Q: An arginine on a helix, beside the target's first strand, marks the site this nanobody is modelled against. The target is an anti-sigma factor antagonist from Nitrospira.

Target sequence: MLTVEASPDGTTLTFKPVGRFDGKIYQEFQDAYQRSAEPTSHYMVDFGRIDYIDSSGLGMLLKLRERAGGSKTRVHLANCSSEIKKILRIANFHSLFTVA

Starting nanobody: QVQLQESGGGLVQPGGSLRLSCAASGLTFDDYSMGWFRQAPGKEREFVAMINWVGGITDYADSVKGRFTISRDNGKNTVYLQMDSLKPEDTAVYYCAASKYVLNGRNLGNFFDSWGQGTQVTVSS

Backbone model:
């Protein structure tokens, strides 16, 4: 299950996956961000319902970053658990993404 | 294969009402967000209304808000558009559309994969 939320001003597209952020969601997540036909200034990935992330999940975030032009300020990772934040820090993702 | 069939269009006078229906098949309807779009002659297709499949959250174009109501009946695999206080500018072909994503917000037409053939609504005195 993947929620796609557009901000009222159209500048932010938020993806809200549920459960595991791994290879099983890969195609659905990639299909979703590739559908952004209009310029989107910012992407947000809401991890509030995510309890697991692996190397495939990290790879999906890197692909989204490439789509957003490779800027740290264009992709926000929100509502990360302490365990998810630990994984992101080990992968040095604080240098690549805005993490909250 | 997902199939969407609109019905309920027709000719109505200004101030009148119509109810559009869209019957869906070839899908697990309960897991789809449903939307209505319209296209007037010589204009681009525009968003009208959407209802998602988690919590039944709805959204509307500003031009129809307060006059149109989207609803769904999961038991009948059908989405509805109740159109009240119709105006000549509501004249268009109305399309039903379906998306596998839980959608929240406007201008998400690119996230709809399946489209009906359309039903004509004409508002004229």
């Amino acid at each position: 299950m993947l929620t796609v939320e557009a901000s009222p001003d159209g500048t932010t597209l938020t993806f809200k996956p549920v459960g595991r952020f791994d290879g099983k969601i890969y195609q659905e997540f990639q299909d979703a961000y590739q559908r952004s036909a209009e310029p989107t200034s910012h992407y947000m990935v809401d991890f509030g319902r995510i309890d697991y992330i692996d190397s495939s999940g990290l790879g999906m975030l890197l692909k989204l970053r490439e789509r957003a032009g490779g800027s740290k300020t264009r992709v926000h990772l929100a509502n990360c658990s302490s365990e998810i934040k630990k994984i992101l820090r080990i992968a040095n993702f604080h240098s690549l993404f805005t993490v909250a | 294969q997902v199939q969407l069939q609109e019905s309920g269009g027709g000719l109505v006078q200004p101030g009148g009402s119509l109810r559009l229906s869209c019957a869906a098949s070839g899908l697990t309807f309960d897991d789809y967000s449903m939307g209505w779009f319209r296209q007037a002659p010589g204009k681009e297709r525009e968003f009208v209304a959407m209802i998602n499949w988690v919590g039944g959250i709805t959204d509307y174009a500003d031009s129809v808000k307060g006059r149109f109501t989207i609803s769904r009946d999961n038991g009948k695999n059908t989405v509805y558009l109740q159109m009240d206080s119709l105006k000549p500018e509501d004249t268009a072909v109305y399309y039903c559309a379906a998306s596998k994503y839980v959608l929240n917000g406007r201008n998400l037409g690119n996230f709809f994969d399946s489209w009906g053939q359309g039903t004509q609504v004409t508002v004229s005195s």

How do they meet?

A: Structures and binding changes here are all computed, with nothing measured in a lab. Numbering is sequential along each chain, not by an antibody scheme. The binder's CDR3 pairs backbone to backbone with the target's L2, V4 and A6 and reaches the helix carrying A32 and that arginine, R35. CDR2 meets the target's M1. Each mutant is built on the running best and compared with it.

Q: The binder's Y101 rests against the target's L2, V4, A32 and R35 and hydrogen-bonds to the A32 backbone. What's the binding outcome of Y101->F?

A: A large predicted reduction, with no reliable placement on the target. Phenylalanine lacks only the hydroxyl, so that group probably anchors the ring.

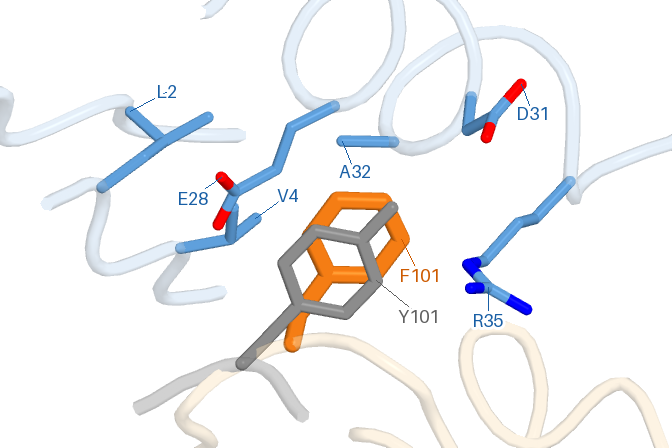
Y101->F near target L2, V4, A32 and R35, with the old side chain gray, the new one orange and target residues blue. Here and below, any dashes link polar atoms that lie close in one sampled model; the description keeps to bonds found in a majority of the models.

Q: Would W53->Y/F111->Y mature affinity? The binder's W53 lies against the target's M1, and F111 against V4, A32 and R35.

A: Yes, predicted affinity improves, and this becomes the running best. Y53 only grazes M1, while Y111 keeps the ring's contacts and adds a hydrogen bond to the A32 backbone. That bond may explain the gain, though both edits arrive together.

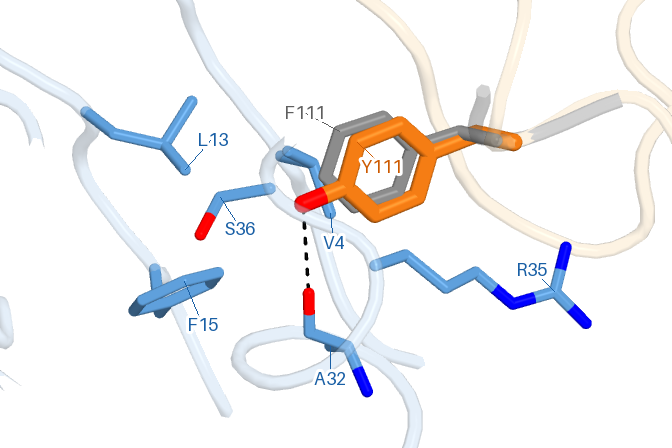
F111->Y near target V4, A32, R35 and S36.

Q: The binder's G55 has no steady contact, and Y111 sits as just described. Would G55->Y/Y111->F hurt its grip?

A: Yes, predicted binding weakens. Y55 brushes the target's R49, F111 adds contact with L13, and the binder's N110 settles against R35, but the bond from 111 to A32 disappears. This again suggests the hydroxyl helps, although Y55 could share the blame.

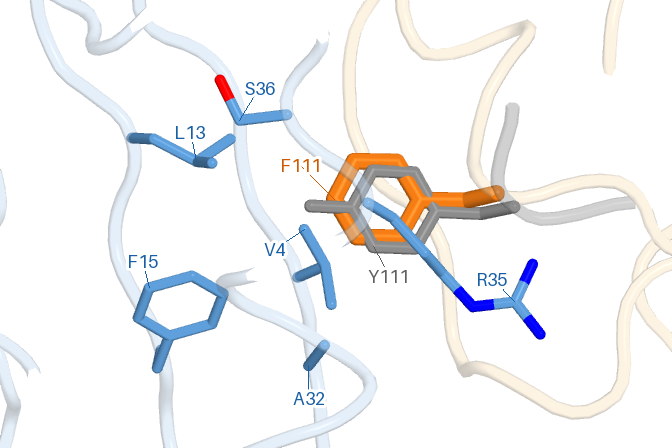
Y111->F near target V4, L13, A32 and R35.

Q: What's the outcome of N104->K/D113->S? The binder's N104 pairs with the target's V4 and A6 backbone and lies against E5, while D113 forms a salt bridge with R35.

A: A predicted improvement, and both edits carry forward. K104 keeps the pairing and the E5 contact, while S113 only skims R35. Lysine may suit the acidic E5, although no salt bridge appears there.

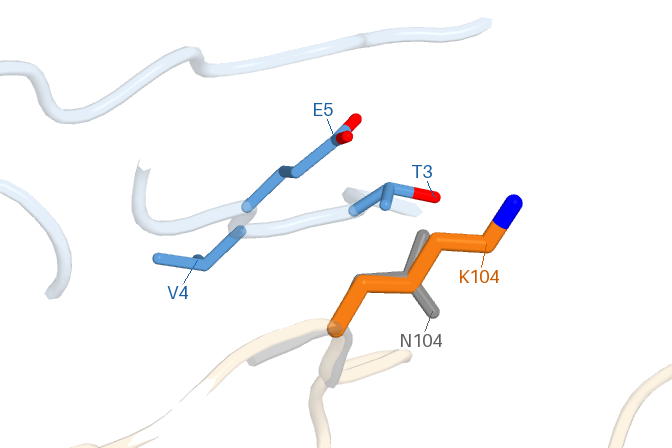
N104->K near target T3, V4 and E5.

Q: The binder's Y111 covers the target's V4, A32 and R35, now bonding to the backbone of A32 and S36, and S113 skims R35. Is Y111->V/S113->V affinity-maturing?

A: No, predicted affinity erodes sharply, and no dependable complex emerges. Valine probably cannot span the space between strand and helix as tyrosine does, but the edits are not separated.

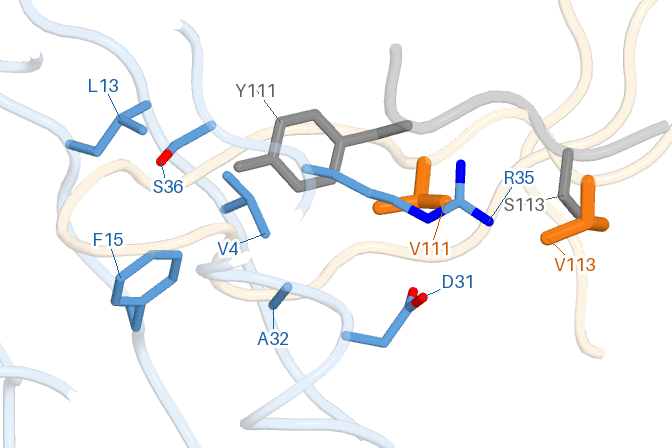
Y111->V/S113->V overlaid on the earlier pose, near target V4, A32, R35 and S36.

Q: Would K104->F/R106->S hurt the grip? The binder's K104 pairs with the target strand beside E5, and R106 grazes A6.

A: Yes, predicted binding weakens greatly, leaving the binder's position uncertain. Both edits remove positive charge near an acidic residue, which may be the cost.

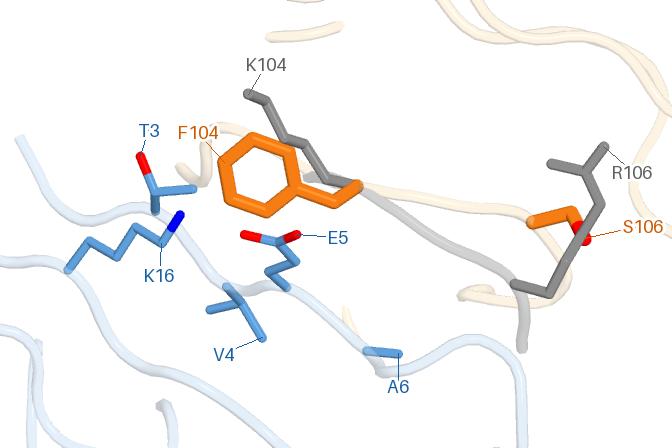
K104->F/R106->S overlaid on the earlier pose, near target V4, E5, A6 and K16.

Q: The binder's L108 sits against the target's A6. What does L108->W do to binding?

A: It brings a large predicted reduction, with no trustworthy binding arrangement. Tryptophan is probably too bulky for this spot.

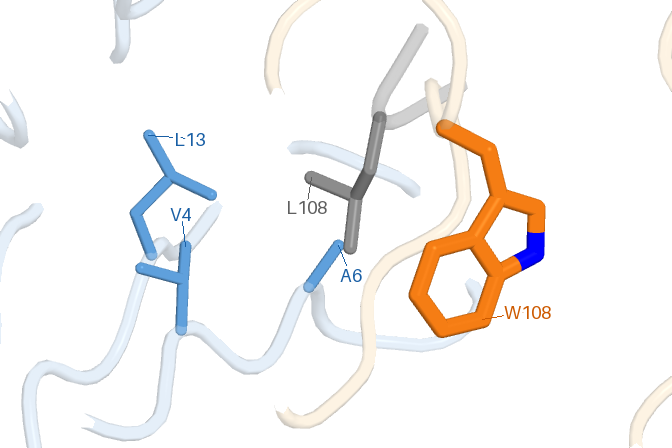
L108->W overlaid on the earlier pose, near target V4, A6 and L13.

Q: The binder's Y53 and V54 both contact the target's M1 at this stage. Would Y53->W/V54->I mature affinity?

A: No, predicted affinity erodes. Both larger side chains still lie against M1, so the contacts don't explain the loss.

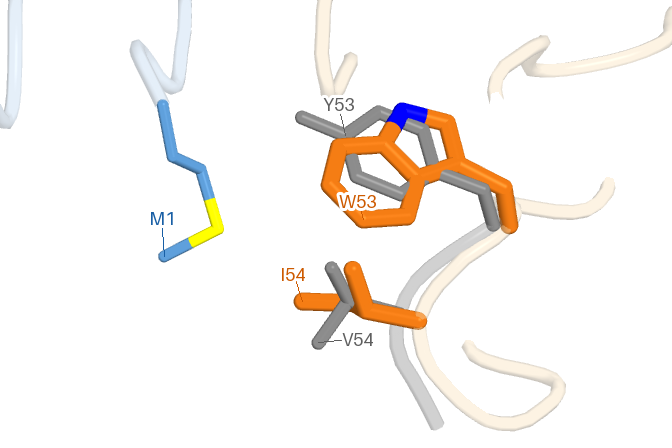
Y53->W/V54->I near target M1.

Q: Would L103->F/N110->P loosen the grip? The binder's L103 lies against the target's V4, and N110 hydrogen-bonds with R35 through both residues' backbones.

A: Yes, predicted binding weakens greatly, and the complex cannot be modelled with confidence. Proline restricts the loop and cannot donate a backbone hydrogen bond, while phenylalanine may crowd V4. Either could be responsible.

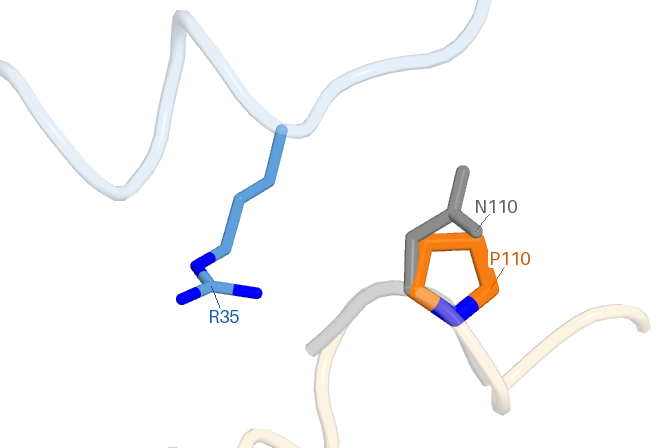
N110->P overlaid on the earlier pose, near target R35.

Q: The binder's V102 contacts the target's M1 and T3 and pairs with the L2 and V4 backbone. K104 continues that pairing beside E5. What's the outcome of V102->N/K104->N?

A: A predicted reduction. The pairing survives, and N102 and N104 hydrogen-bond to T3 and E5 respectively, but 102 loses contact with M1. The new bonds apparently fail to repay the loss of a strand-favoring valine, a positive charge, or both.

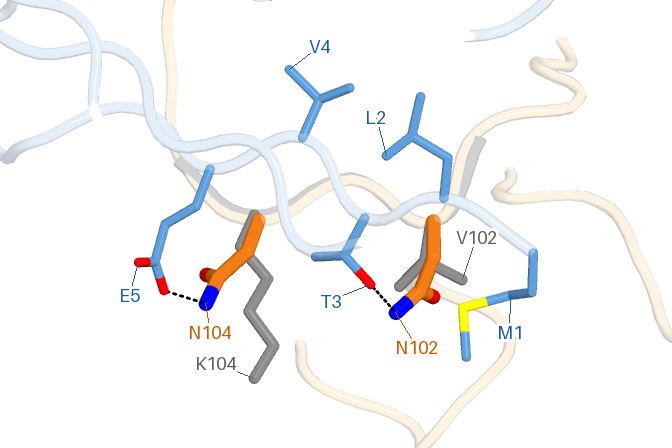
V102->N/K104->N near target M1, T3, V4 and E5.

Q: Is V102->K affinity-maturing, replacing that same valine against the target's M1 and T3?

A: No, predicted affinity falls. Lysine keeps both contacts and the pairing, so these offer no explanation. Valine's branched shape may hold the strand better.

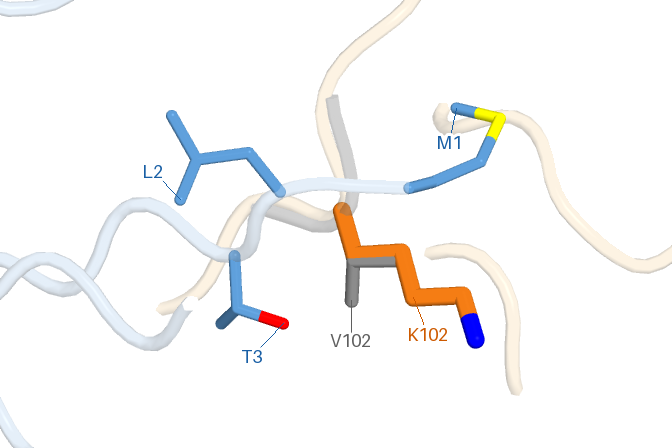
V102->K near target M1, L2 and T3.

Q: The binder's I57, in CDR2, makes no steady target contact. Would I57->T hurt the grip?

A: No, predicted binding improves, and this becomes the running best. T57 makes no steady contact either, and the binder's L103 eases away from the target's V4. The contacts don't account for the gain.

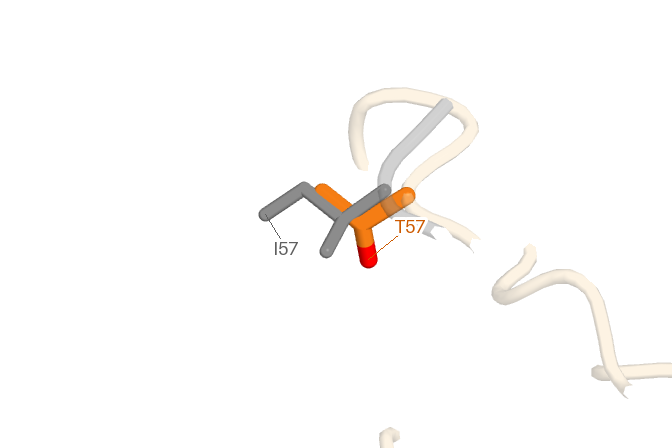
I57->T, with no target residue close enough to be drawn.

Q: What's the outcome of K104->N/S113->D? The binder's K104 still pairs with the target strand beside E5, and S113 skims R35.

A: A predicted reduction. N104 hydrogen-bonds to E5 and D113 regains its salt bridge with R35, but the binder's K100 now sits near R35, where like charges may repel. The lysine and serine pair is again favored, without showing which matters more.

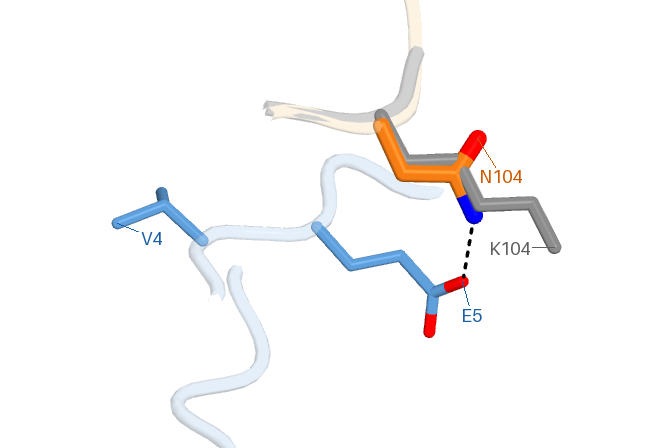
K104->N near target V4 and E5.

Q: The binder's Y101 now nestles against the target's L2, V4, E28 and A32, hydrogen-bonding to D31 and the backbone of E28 and A32. Would Y101->D mature affinity?

A: No, predicted affinity drops steeply, with no credible docked structure. Aspartate gives up the ring and probably puts negative charge too near E28 and D31.

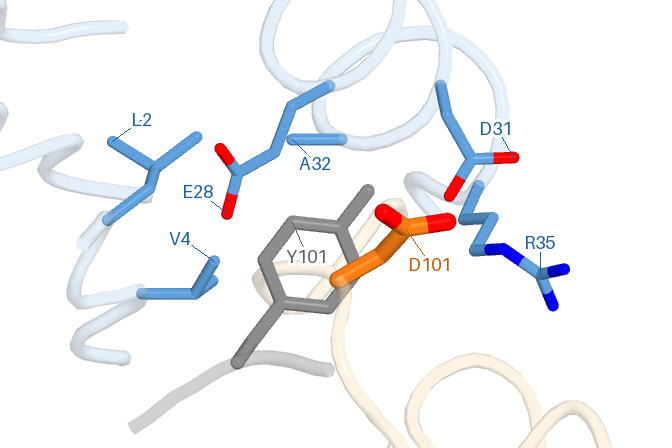
Y101->D overlaid on the earlier pose, near target L2, V4, E28, D31 and A32.

Q: Would Y101->K, in that same niche between the target's strand and helix, hurt the grip?

A: Yes, predicted binding weakens greatly, and the placement is again unreliable. A charge complementary to E28 and D31 seems no substitute for a ring tipped with a hydroxyl.

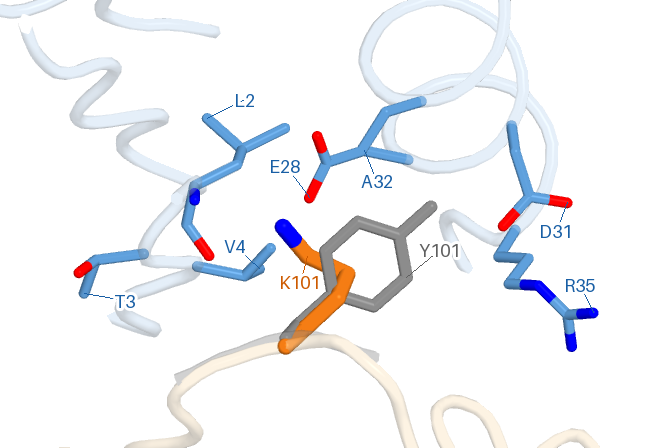
Y101->K overlaid on the earlier pose, near target L2, V4, E28, D31 and A32.

Q: The binder's V102 pairs with the target strand at M1 and T3's side, and F112 grazes R35. What's the outcome of V102->E/F112->D?

A: A large predicted reduction, with no settled arrangement. Added negative charge may suit this acidic site poorly, or losing F112 may destabilize the loop.

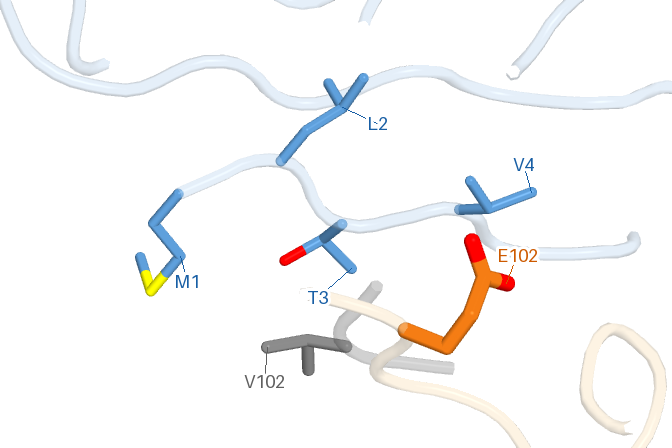
V102->E overlaid on the earlier pose, near target M1, L2, T3 and V4.

Q: Is Y53->W/Y101->G affinity-maturing? The binder's Y53 brushes the target's M1 and L2, while Y101 bridges its strand and helix.

A: No, predicted affinity erodes sharply, and the binder cannot be placed reliably. Glycine is the likelier cause, since the starting design docks with W53 and each other replacement of Y101 is similarly costly.

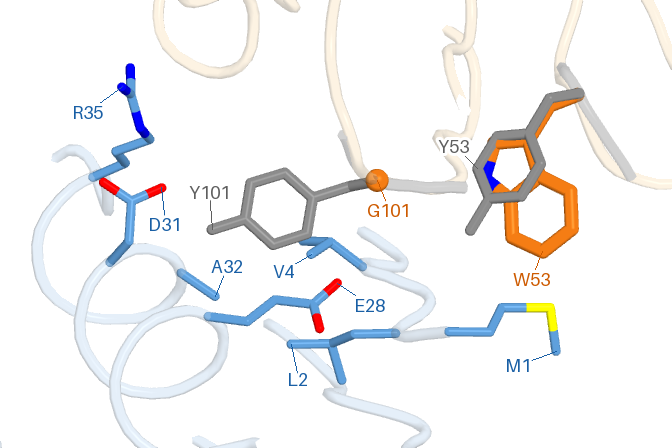
Y53->W/Y101->G overlaid on the earlier pose, near target M1, L2, V4, E28 and A32.

Q: Would K104->S/L108->V hurt the grip? The binder's K104 pairs with the target strand beside E5, and L108 rests on A6.

A: Yes, predicted binding weakens greatly. S104 keeps the pairing and E5 contact, and the binder's K100 gains a salt bridge with the target's D31, but V108 hardly reaches A6. Lost reach, lost charge or both may be responsible.

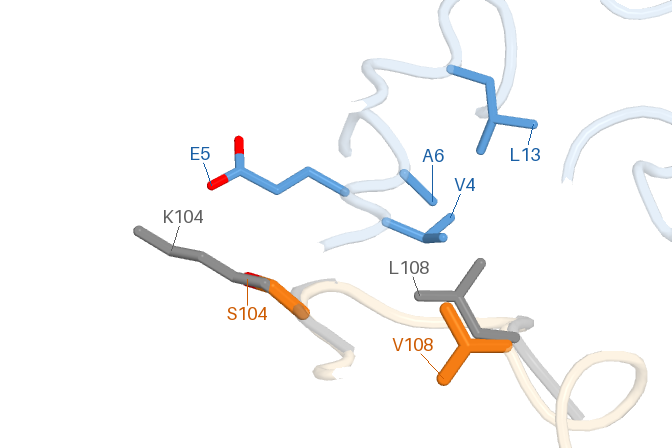
K104->S/L108->V near target V4, E5, A6 and L13.

Q: The binder's L103 now only grazes the target's V4. What's the outcome of L103->T?

A: A large predicted reduction. Threonine grazes V4 too, so the contacts leave this unexplained. Leucine may support the loop's own shape.

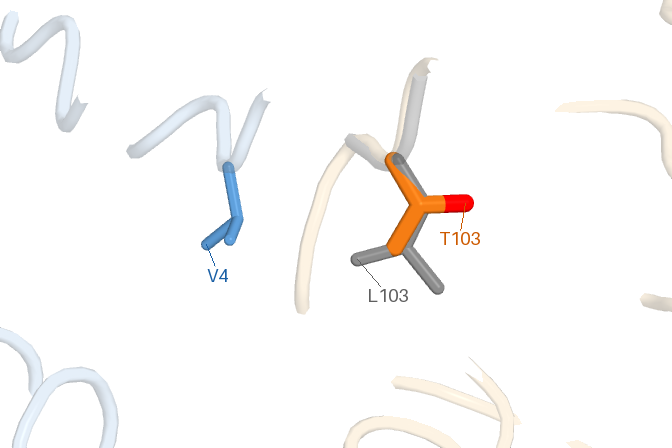
L103->T near target V4.

Q: Which design is best overall?

A: The one carrying W53->Y/I57->T/N104->K/F111->Y/D113->S. Its predicted binding is far better than the start's, and its interface is modelled with confidence.

Final sequence: QVQLQESGGGLVQPGGSLRLSCAASGLTFDDYSMGWFRQAPGKEREFVAMINYVGGTTDYADSVKGRFTISRDNGKNTVYLQMDSLKPEDTAVYYCAASKYVLKGRNLGNYFSSWGQGTQVTVSS

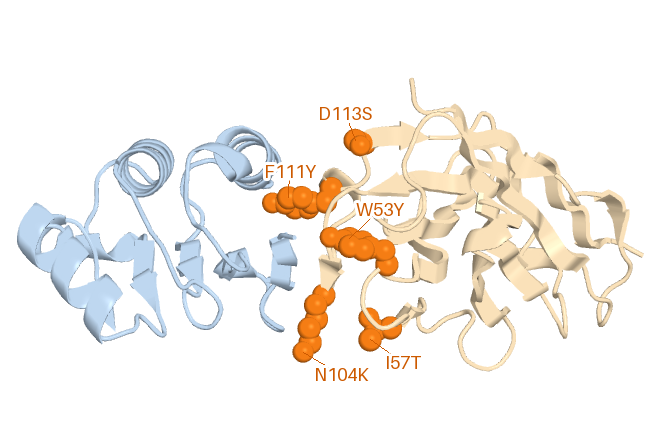
The final complex, with the target pale blue, the binder pale orange and side chains that differ from the start as orange spheres.

Q: What does this target want from a binder?

A: The predictions favor a CDR3 that pairs with the target's first strand through binder positions 102 and 104 and sets tyrosines at 101 and 111 between that strand and the helix. Both rings cover V4 and A32 and hydrogen-bond to the helix backbone. The evidence is firmest for Y101, where even phenylalanine is costly.

Around them, the predictions favor valine at 102, leucine at 103, and leucine at 108 against the target's A6. They also favor lysine at 104 beside E5 together with serine at 113, and retain N110 bonding to R35. In CDR2, the best design has Y53 and V54 near M1, and T57, whose benefit is unexplained.

Avoid replacing Y101, lysine at 102, threonine at 103 and tryptophan at 108. Treat proline at 110 and acidic residues at 102 and 112 with caution, since these appear only in paired edits. Extra hydrogen bonds or salt bridges do not by themselves ensure better predicted binding here.